The target is a hydrogenase maturation protease from Nitrospiraceae.

Target sequence: MCNSPRHVIIGCGNLFRKDDGIGVVVVHRLQSYFSKHPQPDLQIVEAGTNGIDVLLQAQGANKLTIIDACSSGSEAGVIFHVSGRDLIHQPLPSFNPHNFRWDHAVHAGRIIFRDEFPQDITAFLIEVSDTTFGTSLSPAVAASIEKTCAMITSLIHESSHRPFPTHQSPTL

Starting minibinder: MDPEDRFILVILLAAILSIARTKYKLSSSVEKIFEAFDDRFEDIFEDDGSDDDFREFFKEFFREYKKIIKRNRRRRRR

The two are predicted to dock like this:
């Protein structure tokens, strides 16, 4: 669709639940970086833990990138890069209204909006170890911030890559 | 669409709206949305309306909800 080629990046989580804040921390880092390196049609926002905000922010986007915590039994700090095919195989959403998050929102959005929902969806899920009350990330999860930001920055530049007229681009 | 899938979507909507009402200062605006769509919702739900009718109901619902949120926020939070 030529009229709304937006890339929306959404960080999910709760800054007051230790590692569950990782998605928001990454988004804040990306916001700081891209405020100095503006990209056309890029929107970087946080959504907390509320899946309805994800559904609303995703509308009109061409590409959707989600950043969130996960708990799969892997080592804390491991980064899972998940793309649209793997997201199709998600189980049915939980009926727990207190645990309605981005994956439920994506599922609902695909059913409701079909072709009008973003077709290019990717997620960066960071394995957590401690989601008790607190503001500090565990060391393993904190160590994942830089790599996660680098992976997402690479993704953004690949999507919007432009030729550079000089050898070393002044800004990217 | 399966009646089971329709039921799941209705439950998800109820959960979303419950969360929205408890966490946001939009409860009166959300009630306005429901009042505007109430007769259409009963027709679609009771008459086994097509899956497309069900989807169009949700699309219109979220379109109106998005407008209300944008007007209340004006790119600012409190």
């Amino acid at each position: 669709m030529c009229n709304s080629p937006r890339h929306v990046i959404i960080g999910c989580g709760n800054l007051f639940r230790k590692d569950d804040g990782i998605g928001v921390v990454v988004v804040h880092r990306l916001q700081s970086y891209f405020s100095k390196h503006p990209q056309p049609d890029l929107q970087i926002v946080e959504a907390g833990t509320n899946g309805i905000d994800v559904l609303l922010q995703a509308q009109g986007a061409n590409k959707l990138t989600i950043i969130d915590a996960c708990s799969s039994g892997s080592e804390a700090g491991v980064i899972f890069h998940v793309s649209g095919r793997d997201l199709i195989h998600q189980p049915l959403p939980s009926f727990n209204p207190h645990n309605f998050r981005w994956d439920h929102a994506v599922h609902a959005g695909r059913i409701i909006f079909r072709d009008e929902f973003p077709q290019d969806i990717t997620a960066f899920l960071i394995e957590v170890s401690d989601t008790t009350f607190g503001t500090s990330l565990s060391p393993a999860v904190a160590a994942s911030i830089e790599k996660t930001c680098a992976m997402i920055t690479s993704l953004i530049h690949e999507s919007s890559h432009r030729p550079f007229p000089t050898h070393q681009s002044p800004t990217l | 669409m399966d009646p089971e899938d329709r039921f799941i979507l209705v439950i998800l909507l109820a959960a979303i709206l419950s969360i929205a009402r408890t966490k946001y200062k939009l409860s009166s605006s959300v009630e306005k949305i429901f009042e505007a769509f109430d007769d259409r919702f009963e027709d679609i739900f009771e008459d086994d309306g097509s899956d497309d009718d069900f989807r169009e109901f949700f699309k219109e619902f979220f379109r109106e909800y998005k407008k209300i949120i944008k007007r209340n926020r004006r790119r600012r939070r409190r």

Every structure and every effect on binding described here comes from computation, not experiment.

## Step 1: Leu9, Arg55, Lys66

Do lysine in place of the binder's Leu9, glutamine in place of Arg55 and leucine in place of Lys66 improve the interface? No, predicted binding worsens, and no reliable pose emerges. In the starting design, Leu9 in helix 1 rests against the target's Ile111, while Arg55 in helix 3 hydrogen-bonds to that residue's backbone and Lys66 meets target Leu56. A charge beside Ile111 may be costly, but the mutations cannot be judged separately.

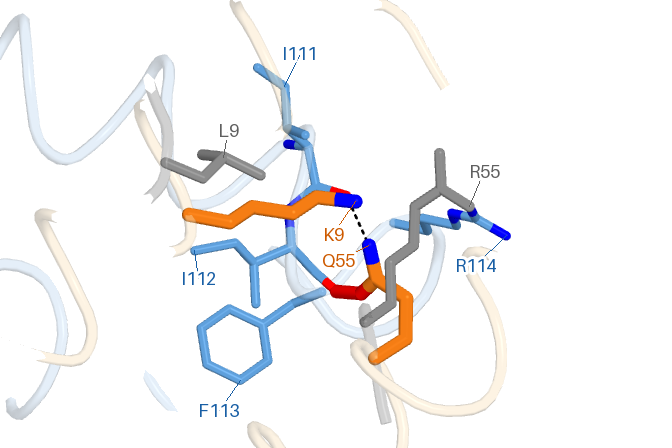
Gln55 and Lys9 with target Ile111, Ile112 and Arg114; old side chains are gray, new ones orange and target residues blue. Dashes in these pictures mark polar contacts in a single prediction; only those that persist from model to model count as bonds in the text.

## Step 2: Ile19, Arg55

What happens to binding with valine in place of Ile19 and tryptophan in place of Arg55? It likely goes down, and the binder's placement becomes uncertain. Valine shortens a helix 1 side chain that lies against target Pro97. Tryptophan removes a positive charge near target Arg114, but its rigid ring may be a poor substitute for arginine's flexible reach.

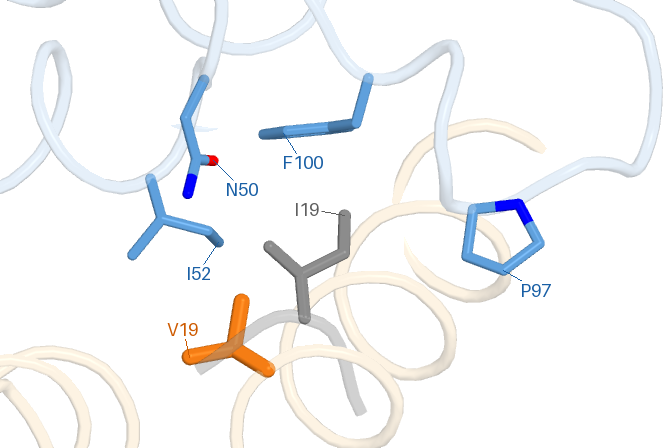
Valine in place of Ile19, with target Asn50, Ile52 and Pro97.

## Step 3: Leu9, Lys23

Would isoleucine in place of Leu9 and glutamate in place of Lys23 improve, impair or maintain binding? They likely impair it, leaving no dependable pose. Isoleucine branches nearer the backbone than leucine, which could alter the fit against target Ile111. Lys23, in helix 1, has no lasting target contact to explain an effect.

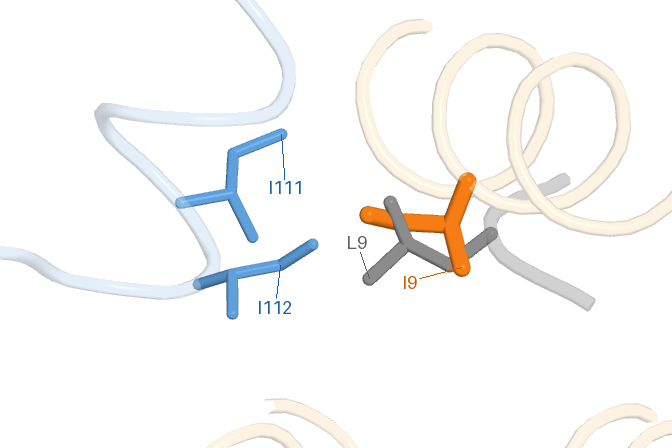
Isoleucine in place of Leu9, with target Ile111 and Ile112.

## Step 4: Leu9, Ile16, Arg55

With glutamate in place of Leu9, valine in place of Ile16 and tyrosine in place of Arg55, is the complex more or less stable? It is predicted to be less stable, with an unresolved pose. Glutamate brings charge to a nonpolar contact, valine trims the side chain that meets target Ile52 and Phe100, and tyrosine may not reproduce arginine's hydrogen bond. Any of these could contribute.

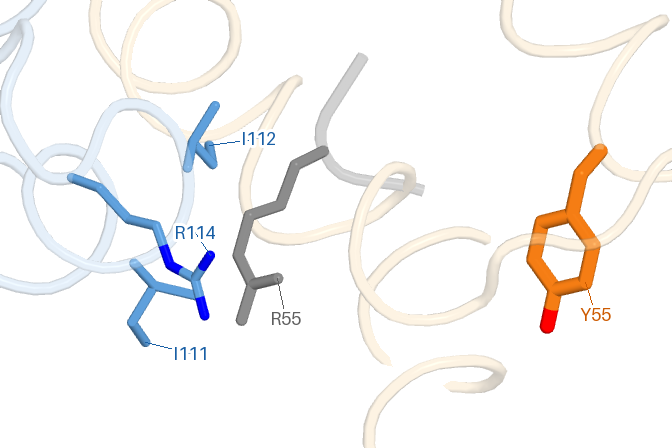
Tyrosine in place of Arg55, laid onto the earlier pose, with target Ile111, Ile112 and Arg114.

## Step 5: Leu12, Lys23

Do arginine in place of Leu12 and arginine in place of Lys23 make a better match to the target? No, computed binding weakens, and the binder finds no convincing position. Leu12, in helix 1, sits against target Pro93 and Phe100. A charge among these nonpolar rings seems a likelier culprit than the conservative swap at position 23.

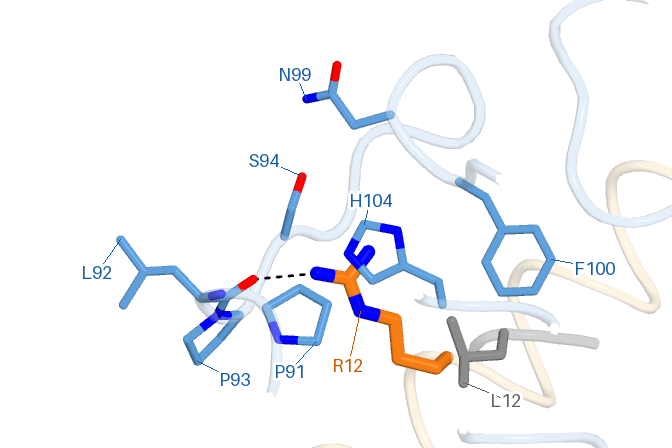
Arginine in place of Leu12, with target Pro93, Phe100 and His104.

## Step 6: Tyr65, Ile69

How does binding respond to arginine in place of Tyr65 and valine in place of Ile69? It likely drops, and the docking is uncertain. These helix 3 residues cover target Ile52 and Leu56, respectively. A charged group and a shorter side chain plausibly shield that greasy surface less well.

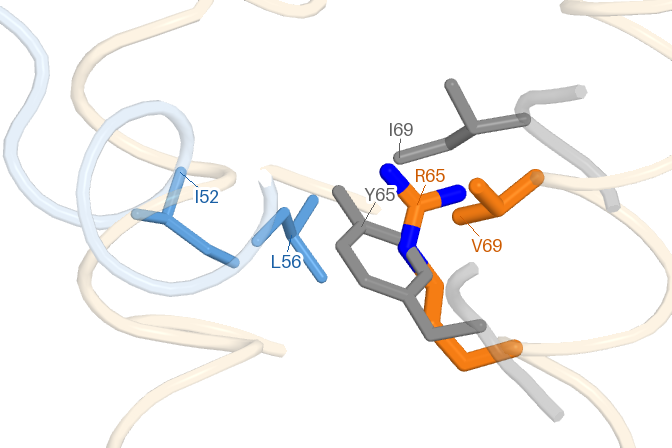
Arg65 and Val69, laid onto the earlier pose, with target Ile52 and Leu56.

## Step 7: Ile8, Leu9, Arg55

Would you expect leucine in place of Ile8 and methionine in place of both Leu9 and Arg55 to help, hurt or preserve binding? They likely hurt it, and no trustworthy pose results. Ile8, in helix 1, only grazes target Phe95. Methionine keeps nonpolar bulk at the other two positions but cannot supply arginine's side-chain hydrogen bonds, which may matter.

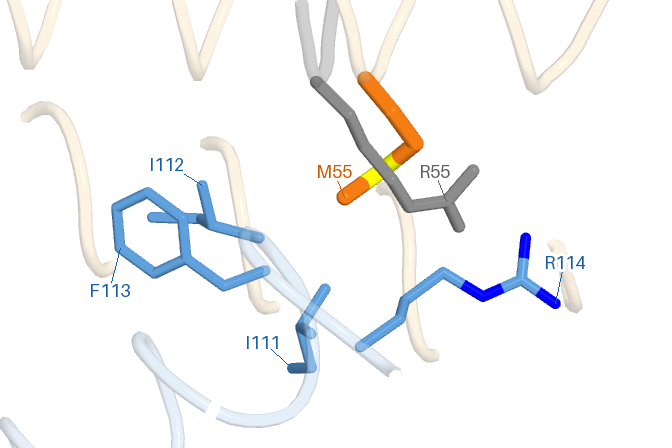
Methionine in place of Arg55, with target Ile111, Ile112 and Arg114.

## Step 8: Phe7, Asp52, Phe62

If the binder takes leucine in place of Phe7, glutamate in place of Asp52 and isoleucine in place of Phe62, is the complex more or less stable? It is predicted to be far more stable, and this variant becomes the running best.

Leu7, in helix 1, brushes target Leu92, where phenylalanine had no steady partner. In helix 3, Glu52 reduces a salt bridge with target Arg114 to a glancing contact, and Ile62 keeps target Phe113 but releases target Leu55. Binder Ala15 gains target Ile52 and Ile19 gains target Asn50, while Leu9 leaves target Ile111 and Tyr65 leaves target Ile52. Removing two bulky rings may let the helices settle better, though no mutation can be credited alone.

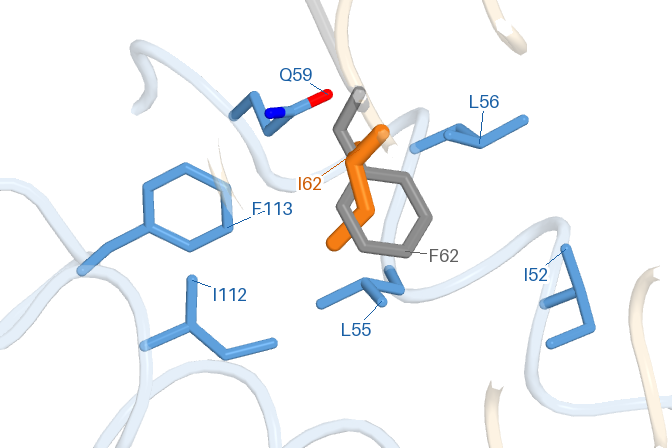
Isoleucine in place of Phe62, with target Leu55, Leu56 and Phe113.

## Step 9: Glu4, Leu9

Do glycine in place of Glu4 and phenylalanine in place of Leu9 improve complementarity? No, modelled binding falls below the running best. Phe9 adds target Ile111 to leucine's current partners, Ala108 and Ile112, and binder Lys66 gains a hydrogen bond to target Gln59. However, Gly4 gives up target Leu92, and glycine may also loosen the start of helix 1.

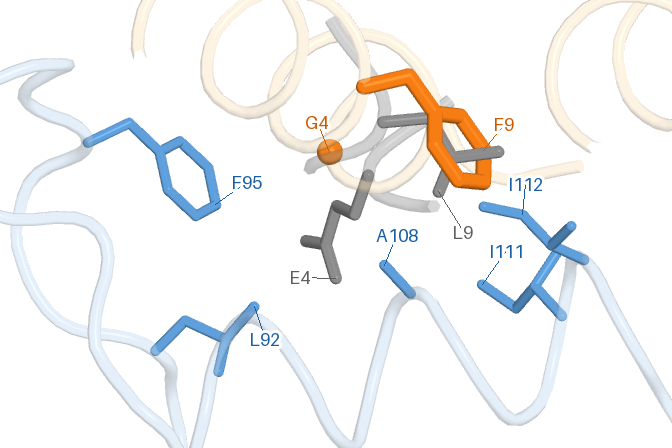
Phe9 and Gly4 with target Leu92, Ala108, Ile111 and Ile112.

## Step 10: Asp5, Ala14

What becomes of binding with glutamate in place of Asp5 and tyrosine in place of Ala14? It likely falls sharply, and the pose is no longer credible. In helix 1, Asp5 hydrogen-bonds to target His107 and leans on Ile111, while Ala14 just reaches target Pro97. The longer acid may misplace that bond, or the tyrosine may crowd the target's loop.

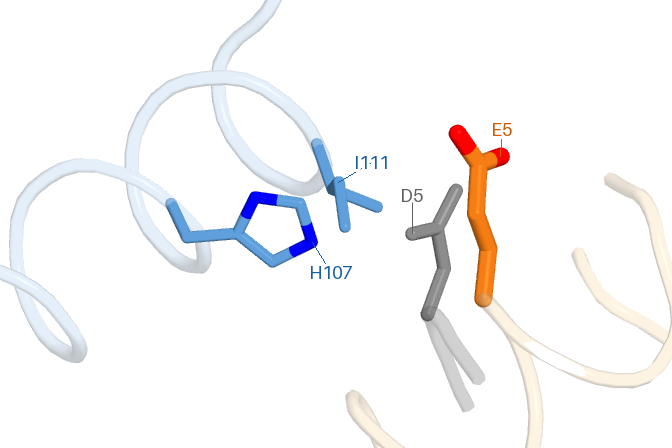
Glutamate in place of Asp5, with target His107 and Ile111.

## Step 11: Glu52, Arg55, Tyr65

Are tyrosine in place of Glu52, glutamine in place of Arg55 and valine in place of Tyr65 likely to improve, impair or maintain binding? They likely impair it. None holds a steady target contact, so the hydrogen bond to target Ile111 and the packing on Arg114 and Leu56 disappear from these positions. The binder shifts, bringing Glu4 and Ile8 against target His89 while Ala15 and Ile16 lose target Pro97 and Ile52. Helix 3 may help hold helix 1 in register.

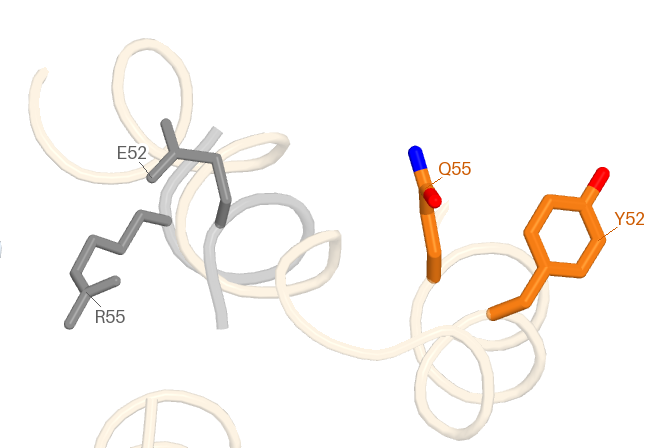
Gln55 and Tyr52, with the old binder laid onto the new pose and no target residue near enough to draw.

## Step 12: Leu9, Ile11, Ile16

Does the complex gain or lose stability with isoleucine in place of Leu9, asparagine in place of Ile11 and valine in place of Ile16? It is expected to lose stability. Ile9 adds target Ile111, and Val16 keeps target Ile52. Asn11, in helix 1, trades packing on target Pro93 and Phe95 for contact with Phe100 and a hydrogen bond to the Ser94 backbone. Binder Leu12 loses target Leu55, and Ala15 and Ile19 lose target Ile52, which may outweigh new packing by helix 3.

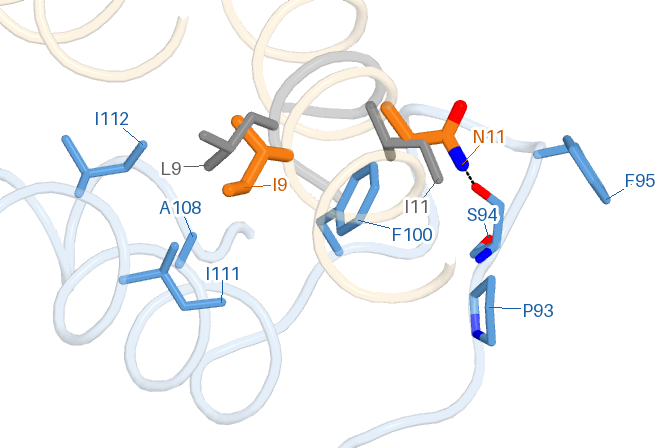
Ile9 and Asn11 with target Ser94, Phe100, Ile111 and Ile112.

## Step 13: Glu4, Ser18

Do arginine in place of Glu4 and leucine in place of Ser18 improve the fit? No, predicted binding declines. Arg4 still meets target Leu92, and Leu18, in helix 1, keeps target Pro97 and adds His98. These contacts do not explain the decline.

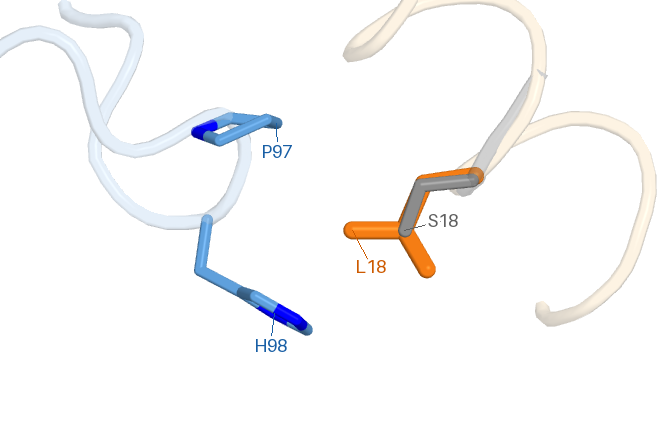
Leucine in place of Ser18, with target Pro97 and His98.

## Step 14: Ile8

What happens to binding with leucine in place of Ile8? It likely stays put, and the running best is unchanged. Leucine keeps target His104 and His107 and exchanges Leu92 for Ala108. This site appears to accept either shape of nonpolar side chain.

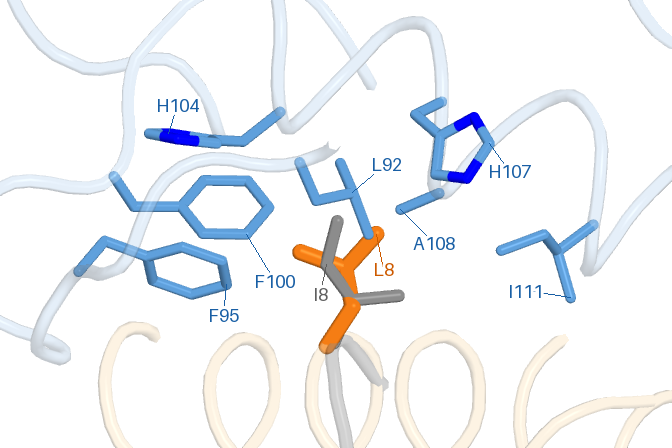
Leucine in place of Ile8, with target Leu92, His104, His107 and Ala108.

## Step 15: Phe58

Would methionine in place of Phe58 improve, impair or maintain binding? It likely improves it, and the mutation joins the running best. Both side chains rest on target Ile112 from helix 3. Binder Arg55 gains a hydrogen bond to that residue's backbone and Lys66 gains target Leu56, although Ala15 and Ile19 lose target Ile52, and Ile19 also loses Asn50. Flexible methionine may seat helix 3 better than a rigid ring does.

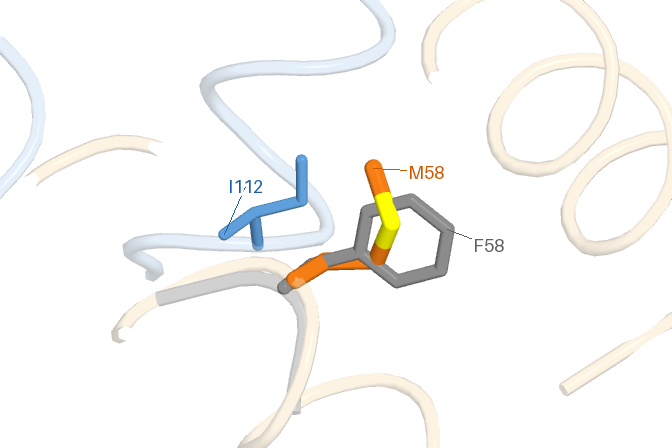
Methionine in place of Phe58, with target Ile112.

## Step 16: Val10, Ile11

With alanine in place of Val10 and aspartate in place of Ile11, is the complex more or less stable? It is predicted to be more stable, and both mutations are kept. Position 10 has no steady target contact before or after. Asp11 replaces nonpolar packing with hydrogen bonds to the target's Ser94 side chain and Ser94 and Phe95 backbone, and it meets Phe100. Binder Ala15 gains target Ile52 and Phe100, Arg55's bond returns to target Ile111, and Glu4 and Ile8 lose target Leu92 and His104.

A carboxylate suits a loop's exposed backbone NH groups, and it makes more of these bonds than asparagine did in step 12. Still, neither was tested alone, and alanine may help by stabilizing helix 1.

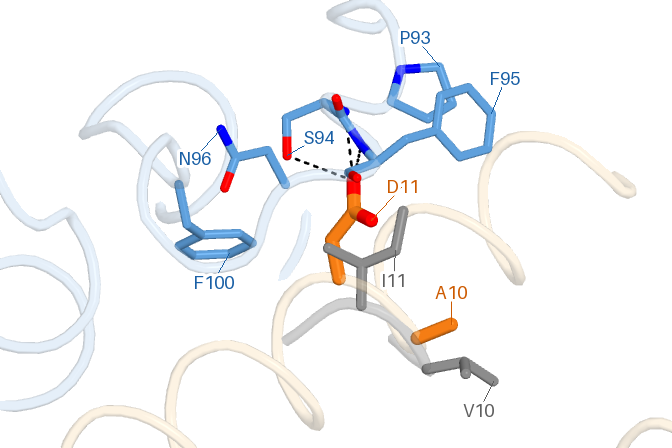
Asp11 and Ala10 with target Ser94, Phe95 and Phe100.

## What the predictions favor

The best design overall carries Leu7, Ala10, Asp11, Glu52, Met58 and Ile62. Its interface is confidently modelled, and its predicted binding is far better than the starting design's.

Final sequence: MDPEDRLILADLLAAILSIARTKYKLSSSVEKIFEAFDDRFEDIFEDDGSDEDFREFMKEFIREYKKIIKRNRRRRRR

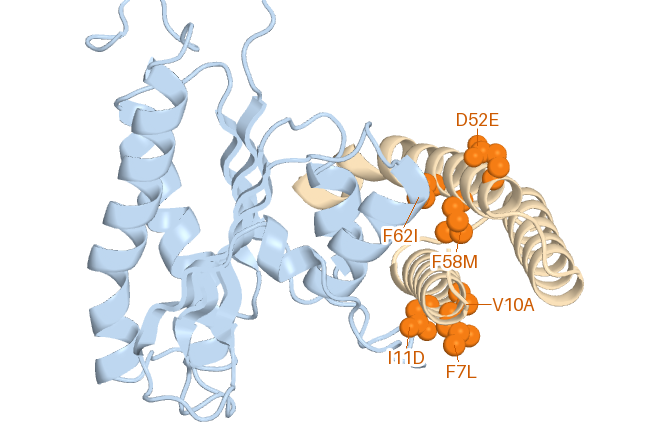
The final complex, with the target pale blue, the binder pale orange and side chains that differ from the start as orange spheres.

The predictions favor moderately sized nonpolar side chains over the target's hydrophobic surface. In helix 1, binder Leu7 and Ile8 meet target Pro93, Leu9 covers Ala108, Ile111 and Ile112, and Leu12, Ala15, Ile16 and Ile19 spread across Phe100 and Ile52. In helix 3, Met58 and Ile62 meet target Ile112 and Phe113, with methionine's advantage over phenylalanine the only gain traced to a single mutation. Tyr65 and Lys66 cover target Leu56.

Polar groups are favored where they have specific partners: binder Asp5 at target Gln90 and His107, Asp11 at the Ser94–Phe95 loop, and Arg55 at the Ile111 backbone. The predictions argue against charge at binder positions 9, 12 and 65, shortening Ile16, and replacing Leu9 or Arg55, although these warnings all come from combined mutations. Extra contacts alone do not guarantee better predicted binding.